A glutamine on a β-strand of the target, a SPOR domain-containing protein from an unclassified Moorena, offered both its side chain and its backbone for hydrogen bonding to a 71-residue minibinder. The binder's second strand lay against this target strand, its first strand reached a neighboring loop, and its first helix met a loop nearer the target's N-terminus.

Target sequence: MPKQQVVTGHKTTAPPPSQSTKINYYVILDDGSSSGLAKARKIVPGAFLGRFPQGMRIQMGAFRNEAKANALANQLRQQGMSVSIYIP

Starting binder sequence: LLSEKELEELTDKYLDLLDKAKNIKEARKIAKEFEEIYRKNSSKYILVIMVMPGSKPNGYDYNMRWEPKKQ

This is the structural model for those sequences.
């Protein structure tokens, strides 16, 4: 079971299913606050709070393809956001 | 219900389709189909996929998560 757990919605997560290993690139904001989420959703309506090894973070996208993750991350950085790509 | 292995294969198939979609309308159709099939075939989880406009013409991005089923 991977150590990383992704909290989806507003509930404590069970360990993710094995199919989640097909997603290798998570685009996250360094901000995990509720006010940060509200701002993020103005740009990415599908943004949500997730739990990552570094703590609660706002997940903006989840991709199998690194190029897609990089493209989104670059777009968000151009808009002034502090963005990381988490690789499980 | 599908086995863990079969759900992995289903996921591979649909992620490939999603990555090959030519526009956001097609991507949303694929995502909805994937969510529905996954929900019907997994006893433990649902899949939630949100598709959004991307930065490139006709581009799109997506966000996704697995949520435990209630019950």
């Amino acid at each position: 079971m991977p150590k990383q757990q992704v909290v989806t919605g507003h509930k404590t997560t069970a360990p993710p299913p094995s199919q989640s290993t097909k997603i290798n690139y998570y685009v996250i904001l360094d901000d995990g606050s509720s006010s940060g989420l509200a701002k993020a959703r103005k740009i990415v309506p599908g943004a949500f709070l997730g739990r990552f090894p570094q703590g609660m973070r706002i997940q903006m996208g989840a991709f199998r393809n690194e190029a897609k993750a990089n493209a989104l991350a670059n777009q968000l950085r151009q808009q002034g956001m502090s963005v990381s790509i988490y690789i499980p | 219900l599908l086995s863990e292995k079969e759900l992995e294969e289903l996921t591979d198939k649909y992620l490939d389709l999603l990555d090959k979609a030519k526009n956001i309308k097609e991507a949303r159709k694929i995502a909805k189909e994937f969510e529905e099939i996954y929900r019907k075939n997994s006893s433990k989880y649902i899949l939630v996929i949100m598709v959004m406009p991307g930065s490139k013409p006709n581009g799109y991005d997506y966000n996704m998560r697995w949520e435990p089923k209630k019950q």

All structures and effects described here come from computational prediction of the interface, and none was measured. Each substitution was made in the binder, on the best design up to that point, called the parent sequence.

## Design 1: E8M

E8, in the binder's first helix, hydrogen-bonded to target S18 and rested against target K22. With methionine in its place, computed binding fell sharply. The variant could not be placed on the target with confidence. Methionine retains a long side chain but lacks the carboxylate, which probably suited this polar, lysine-bearing loop.

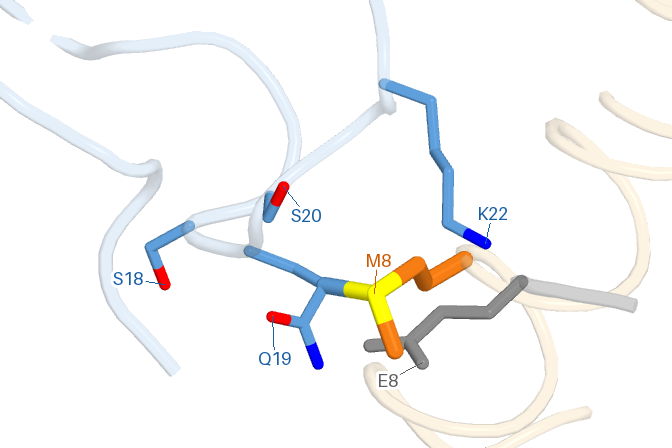
E8M, with the old side chain in gray, the new one in orange, and target S18, Q19, S20 and K22 in blue. Only one of the repeated predictions is pictured each time, with dashes for its possible hydrogen bonds; the discussion ignores those that don't recur across predictions.

## Design 2: T11V

One helical turn along, binder T11 lay against target Q19 and K22. The valine design underperformed the parent sequence in silico. V11 touched target T21 instead, while binder W66 exchanged target S20 for P16. Valine is close to threonine in size and shape, so the hydroxyl may have been the better match for these polar surroundings.

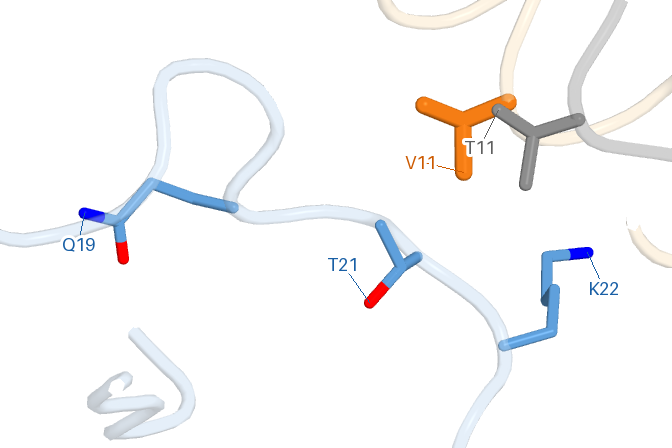
T11V beside target Q19, T21 and K22.

## Design 3: T11Y

The same threonine, next to target Q19 and K22, was changed to tyrosine. This design was far less likely to bind, by the model, and no reliable arrangement of the complex emerged. Although tyrosine has a hydroxyl, it carries it on a bulky ring. Together with the valine result, this suggested a preference for a side chain both small and polar.

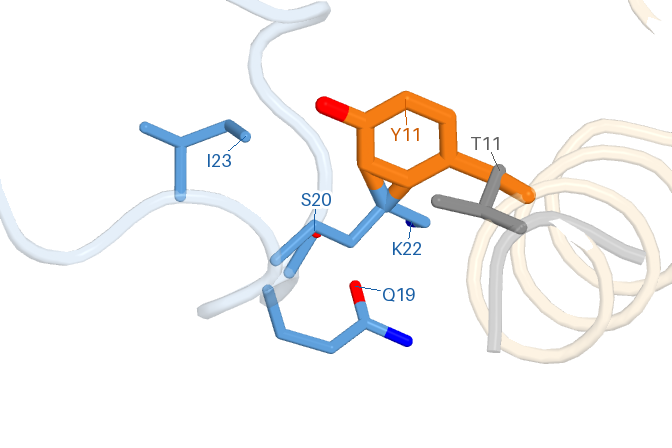
T11Y near target Q19, S20, K22 and I23.

## Design 4: N63Y

N63, in the binder's second strand, hydrogen-bonded to the target backbone at G46, Q59, M60 and G61 and to the Q59 side chain, and also touched target F48. Tyrosine here lowered computed binding greatly, leaving the binder's position uncertain. An asparagine amide can both donate and accept hydrogen bonds in a tight space, and a large ring probably could neither fit nor replace them.

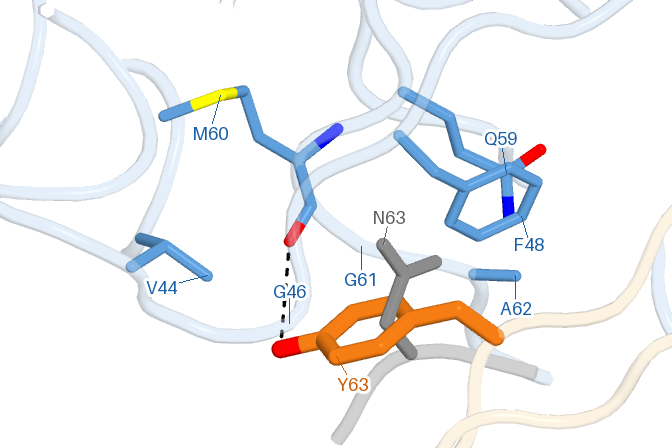
N63Y among target G46, F48, Q59, M60 and G61.

## Design 5: D61F

Binder D61, also in the second strand, rested on L72 in a target helix. The phenylalanine design outperformed the parent sequence by a wide margin in silico. F61 contacted target V44, F63 and L72, and binder M52 added contacts with target P45 and G46. Binder Y62 lost its contact with target F63, and binder N63 its hydrogen bond to target G61. Replacing a charge with a ring against a hydrophobic patch probably outweighed those losses. D61F was carried forward.

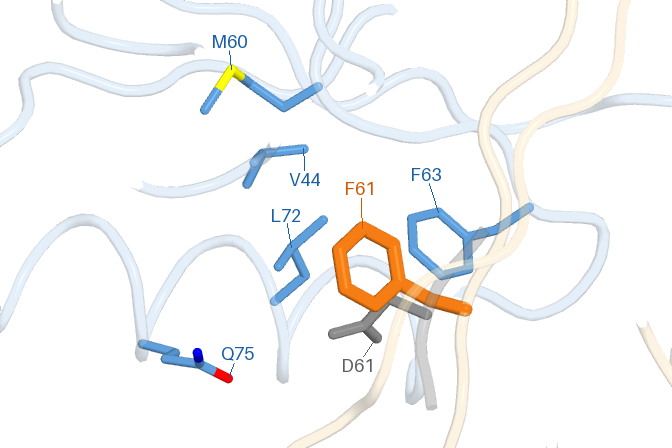
D61F with target V44, M60, F63, L72 and Q75.

## Design 6: D12W

In the first helix, binder D12 touched target K22 and formed a salt bridge and a backbone hydrogen bond with target R64. Substituting tryptophan made binding much less likely, by the model. No dependable pose was found. A small acid suits a position between two basic residues, and the indole presumably removed that attraction while crowding the site.

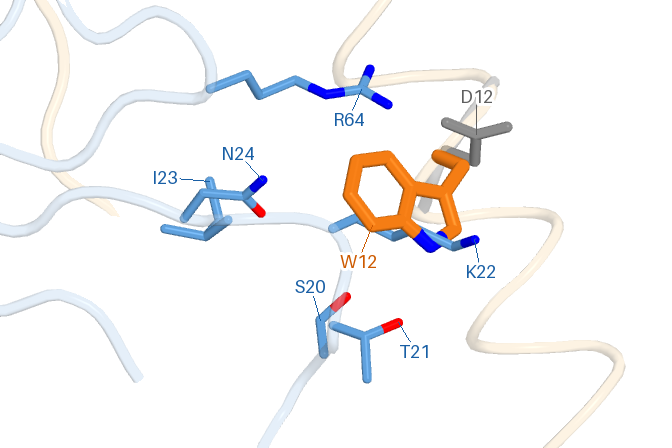
D12W laid onto the parent pose, near target T21, K22, I23 and R64.

## Design 7: D16E

Binder D16, a turn further along the helix, only grazed target R64. Lengthening it to glutamate sent computed binding steeply down. E16 still made only marginal contact with that arginine, while binder E8 lost its hydrogen bonds to target S20 and T21. The local contacts did not explain so large an effect from a substitution that preserved charge.

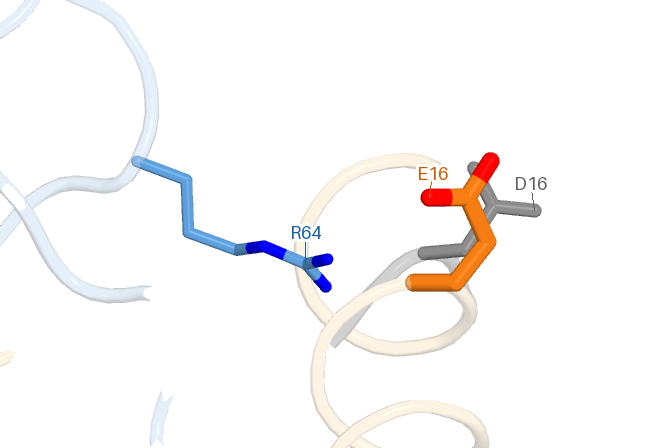
D16E and target R64.

## Design 8: Y45G

Y45, in the binder's first strand, lay against target P17. The glycine design strongly underperformed in silico. G45 had no stable target contact, and the first helix changed partners: binder D12 lost target K22, for example, while binder D16 gained a salt bridge to target R64. Aromatic rings pack well on proline, and removing this one may also have made the strand more flexible.

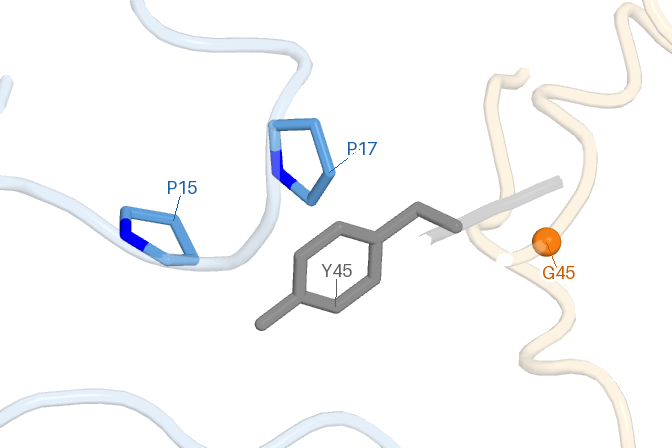
Y45G beside target P15 and P17.

## Design 9: Y45Q

The tyrosine that covered target P17 was next replaced by glutamine. Computed binding went down, though less than with glycine. Q45 merely brushed target Q19, and contacts gained elsewhere, including binder D19 with target K68, did not compensate. Glutamine may have supported the strand better than glycine, but neither reproduced the ring's contact with proline.

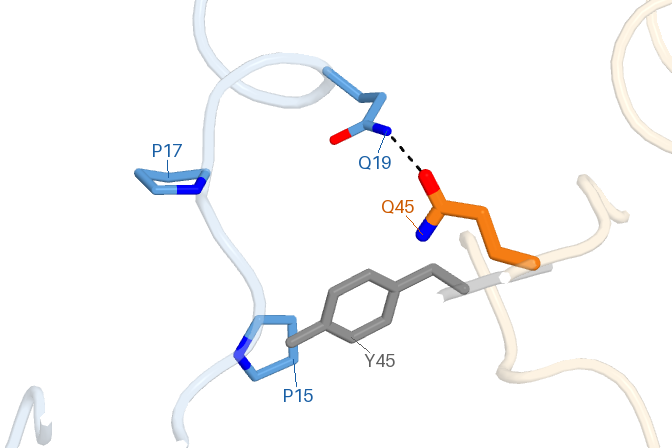
Y45Q near target P15, P17 and Q19.

## Design 10: M52F

Binder M52, in the first strand, ran along target V44, P45 and G46. With phenylalanine there, the design was more likely to bind, by the model. F52 kept target V44 and reached L72, joining binder F61 on the hydrophobic patch. Binder S55 gained hydrogen bonds to target Q75 and binder Y60 met target K68, although binder F61 left target V44 and binder Y62 lost its backbone pairing with target A62. The ring probably helped by bridging the target's loop and helix. M52F joined D61F in the parent sequence.

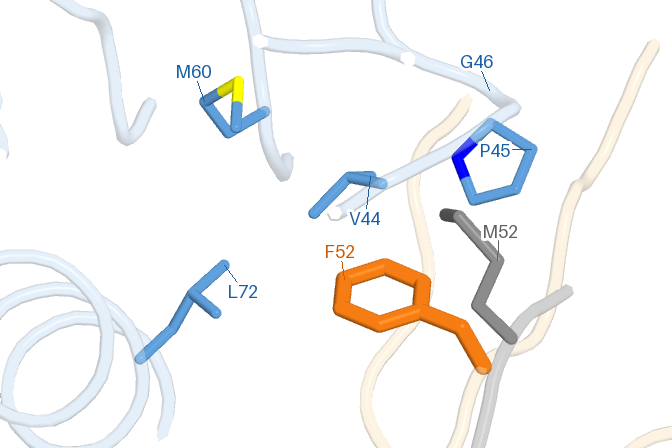
M52F with target V44, P45, G46, M60 and L72.

## Design 11: N63V

Binder N63, hydrogen-bonded to target G46 and Q59 through G61, was changed to valine. The design fell far short of the parent sequence in silico and had no well-defined placement. Valine is compact but its side chain cannot hydrogen-bond, suggesting that small size alone was insufficient here.

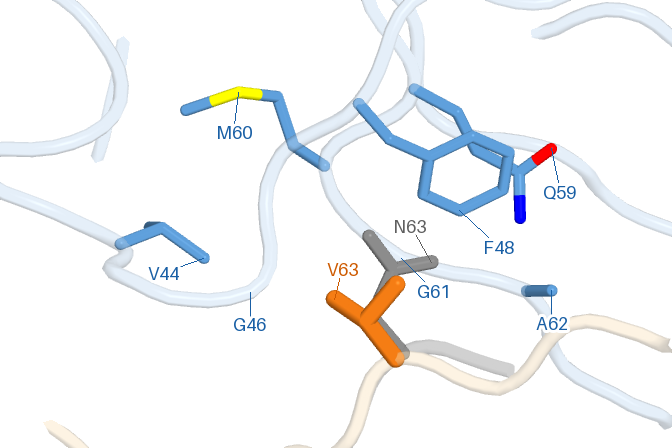
N63V overlaid on the parent pose, among target G46, F48, Q59, M60 and G61.

## Design 12: F52L

Binder F52, spanning target V44 and L72, was replaced by leucine. A large drop in computed binding followed. L52 touched target V44 and P45 but not L72. Binder F61 regained target V44 while losing K68 and A71, and binder Y60 also lost target K68. Like methionine, leucine was hydrophobic but apparently lacked the shape to bridge to the target helix.

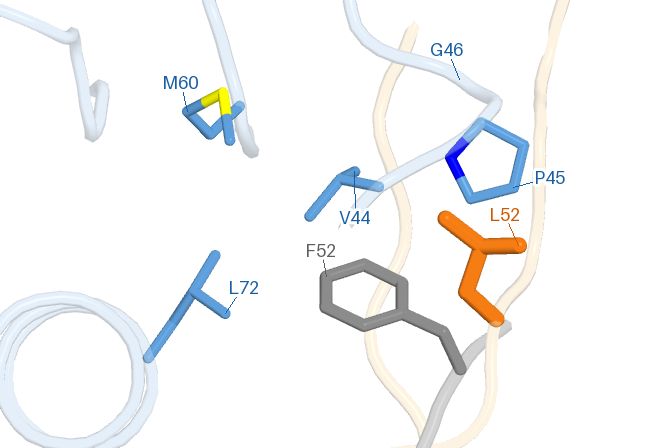
F52L near target V44, P45, G46 and L72.

## Design 13: M64H

M64, in the binder's second strand, leaned on target I23 and made a backbone hydrogen bond with target Q59. Histidine made the design far less likely to bind, by the model. H64 kept both contacts and added target A62, but the salt bridge from binder D12 to target R64 disappeared, as did contacts of binder L15 and W66 with target K22 and S20, respectively. A rigid, polar ring may have suited the isoleucine less well than flexible methionine did.

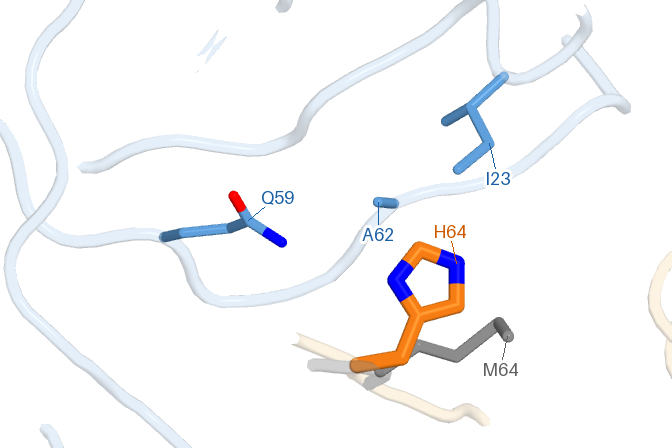
M64H with target I23, Q59 and A62.

## Design 14: Y62R

Binder Y62, in the second strand, contacted target F63. The arginine design underperformed in silico. R62 nevertheless retained that contact and hydrogen-bonded to the backbone of target A62, while binder E8 lost bonds to target S20 and T21. Possible costs were the missing aromatic ring and a positive charge near target R64 and K68.

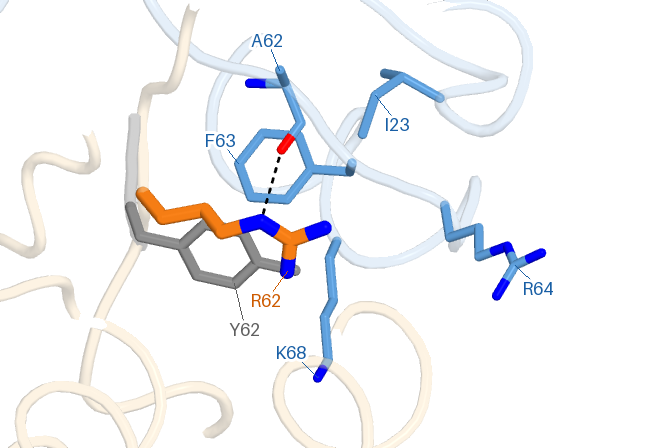
Y62R among target A62, F63, R64 and K68.

## Design 15: L15G

L15, in the binder's first helix, sat against target K22 and I23. Computed binding declined when it became glycine. G15 only skimmed target R64, and new salt bridges from binder D12 to target K22 and from binder D19 to target R64 did not make up the difference. Glycine probably cost both nonpolar packing and helix stability.

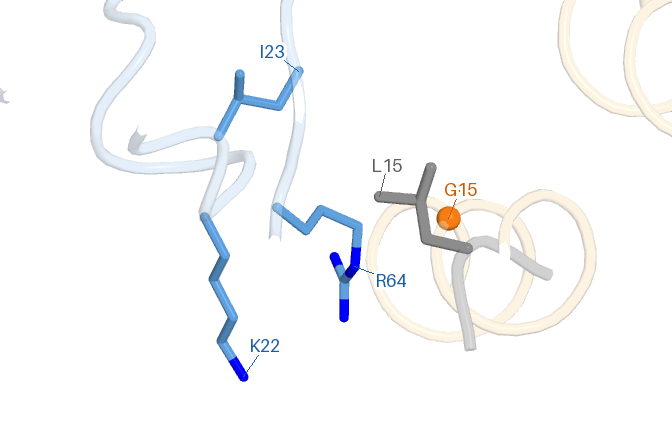
L15G beside target K22, I23 and R64.

## Design 16: F61D

Binder F61, now touching target F63, K68, A71 and L72, was returned to aspartate. The reversion underperformed the parent sequence heavily in silico. D61 kept only target F63 and L72. This mirrored design 5 and suggested that the patch still favored a ring at binder position 61, even with F52 present.

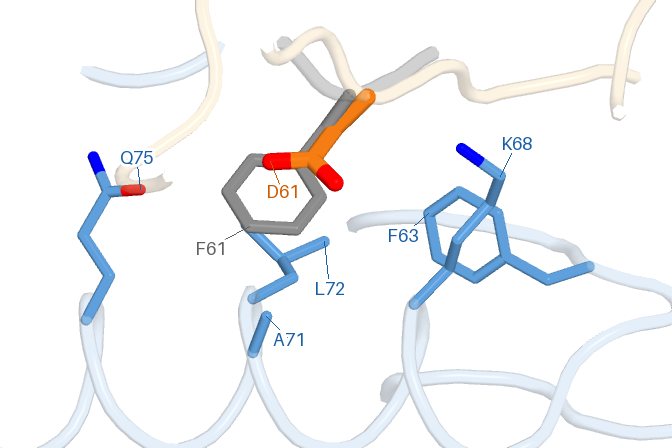
F61D with target F63, K68, A71, L72 and Q75.

## Design 17: Y62M

Binder Y62, resting on target F63, was changed to methionine. Binding became less likely, by the model. The pose shifted: M62 paired with the backbone of target A62 but no longer touched F63, and binder S55 lost its hydrogen bonds to target Q75. Since a neutral replacement also fared worse, loss of the ring offered a common explanation for both substitutions at this position.

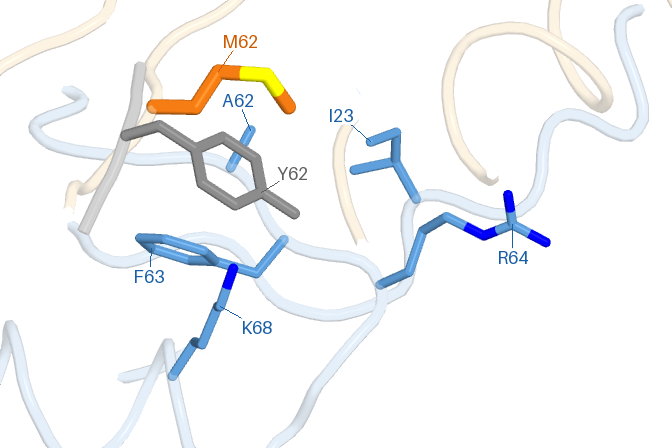
Y62M near target I23, A62, F63, R64 and K68.

## Design 18: S43K

S43, in a binder loop, had no persistent contact with the target. Lysine left computed binding essentially unchanged and was not carried forward. K43 likewise stayed clear of the target, which probably explained the tolerance. Binder E8 lost hydrogen bonds to target S20 and T21 here too, so that loss alone was a weak explanation for the declines in other designs.

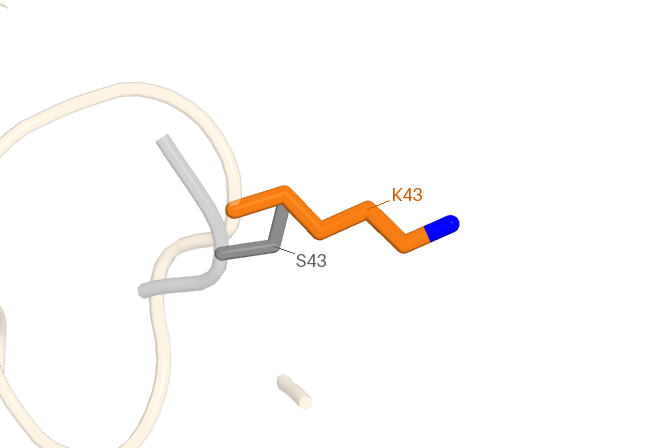
S43K, with no target residue close enough to be drawn.

## Design 19: N63Q

Binder N63, bonded to the target backbone at G46 and Q59 through G61, was extended to glutamine. Computed binding dropped markedly, and the complex could not be modelled with confidence. Glutamine keeps the amide but adds a methylene, so the site appeared to require the reach of asparagine as well as its chemistry.

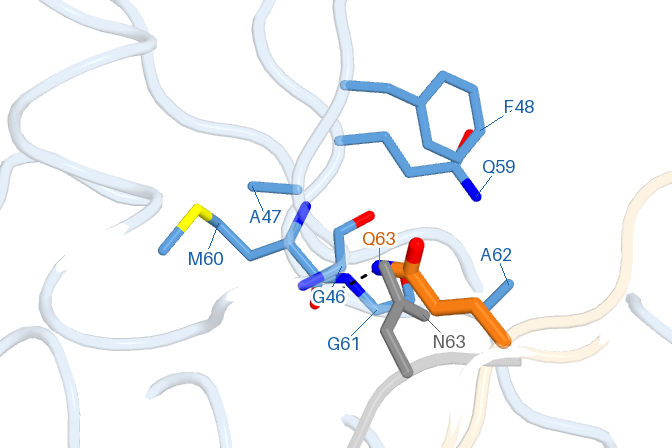
N63Q among target G46, F48, Q59, M60 and G61.

## The final design and the target's preferences

The best sequence overall was design 10, carrying M52F+D61F. It far outperformed the starting binder in silico, and its interface was predicted with confidence.

Final binder sequence: LLSEKELEELTDKYLDLLDKAKNIKEARKIAKEFEEIYRKNSSKYILVIMVFPGSKPNGYFYNMRWEPKKQ

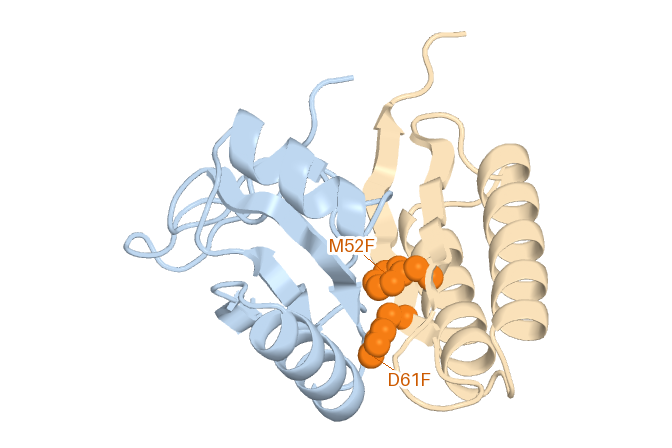
The whole final complex, with the target in pale blue, the binder in pale orange and the M52F+D61F side chains as orange spheres.

The predictions favored an asparagine at binder position 63, hydrogen-bonded to the target backbone around Q59, together with phenylalanines at binder positions 52 and 61 covering the hydrophobic patch of target V44, F63 and L72. Around this core, they favored tyrosines at binder positions 45 and 62, against target P17 and F63, and nonpolar binder L15 and M64 against target I23. The first helix did best with acidic E8 and D12 and a small, polar T11 facing the target's K22 loop and R64, and with aspartate kept at position 16.

By the same predictions, a binder should avoid changing the length or chemistry of N63, putting aspartate at 61 or leucine at 52, placing bulky rings at 11 or 12, or giving up the side chains that cover target P17, I23 and F63. Even seemingly conservative substitutions, such as T11V, D16E and N63Q, lowered computed binding.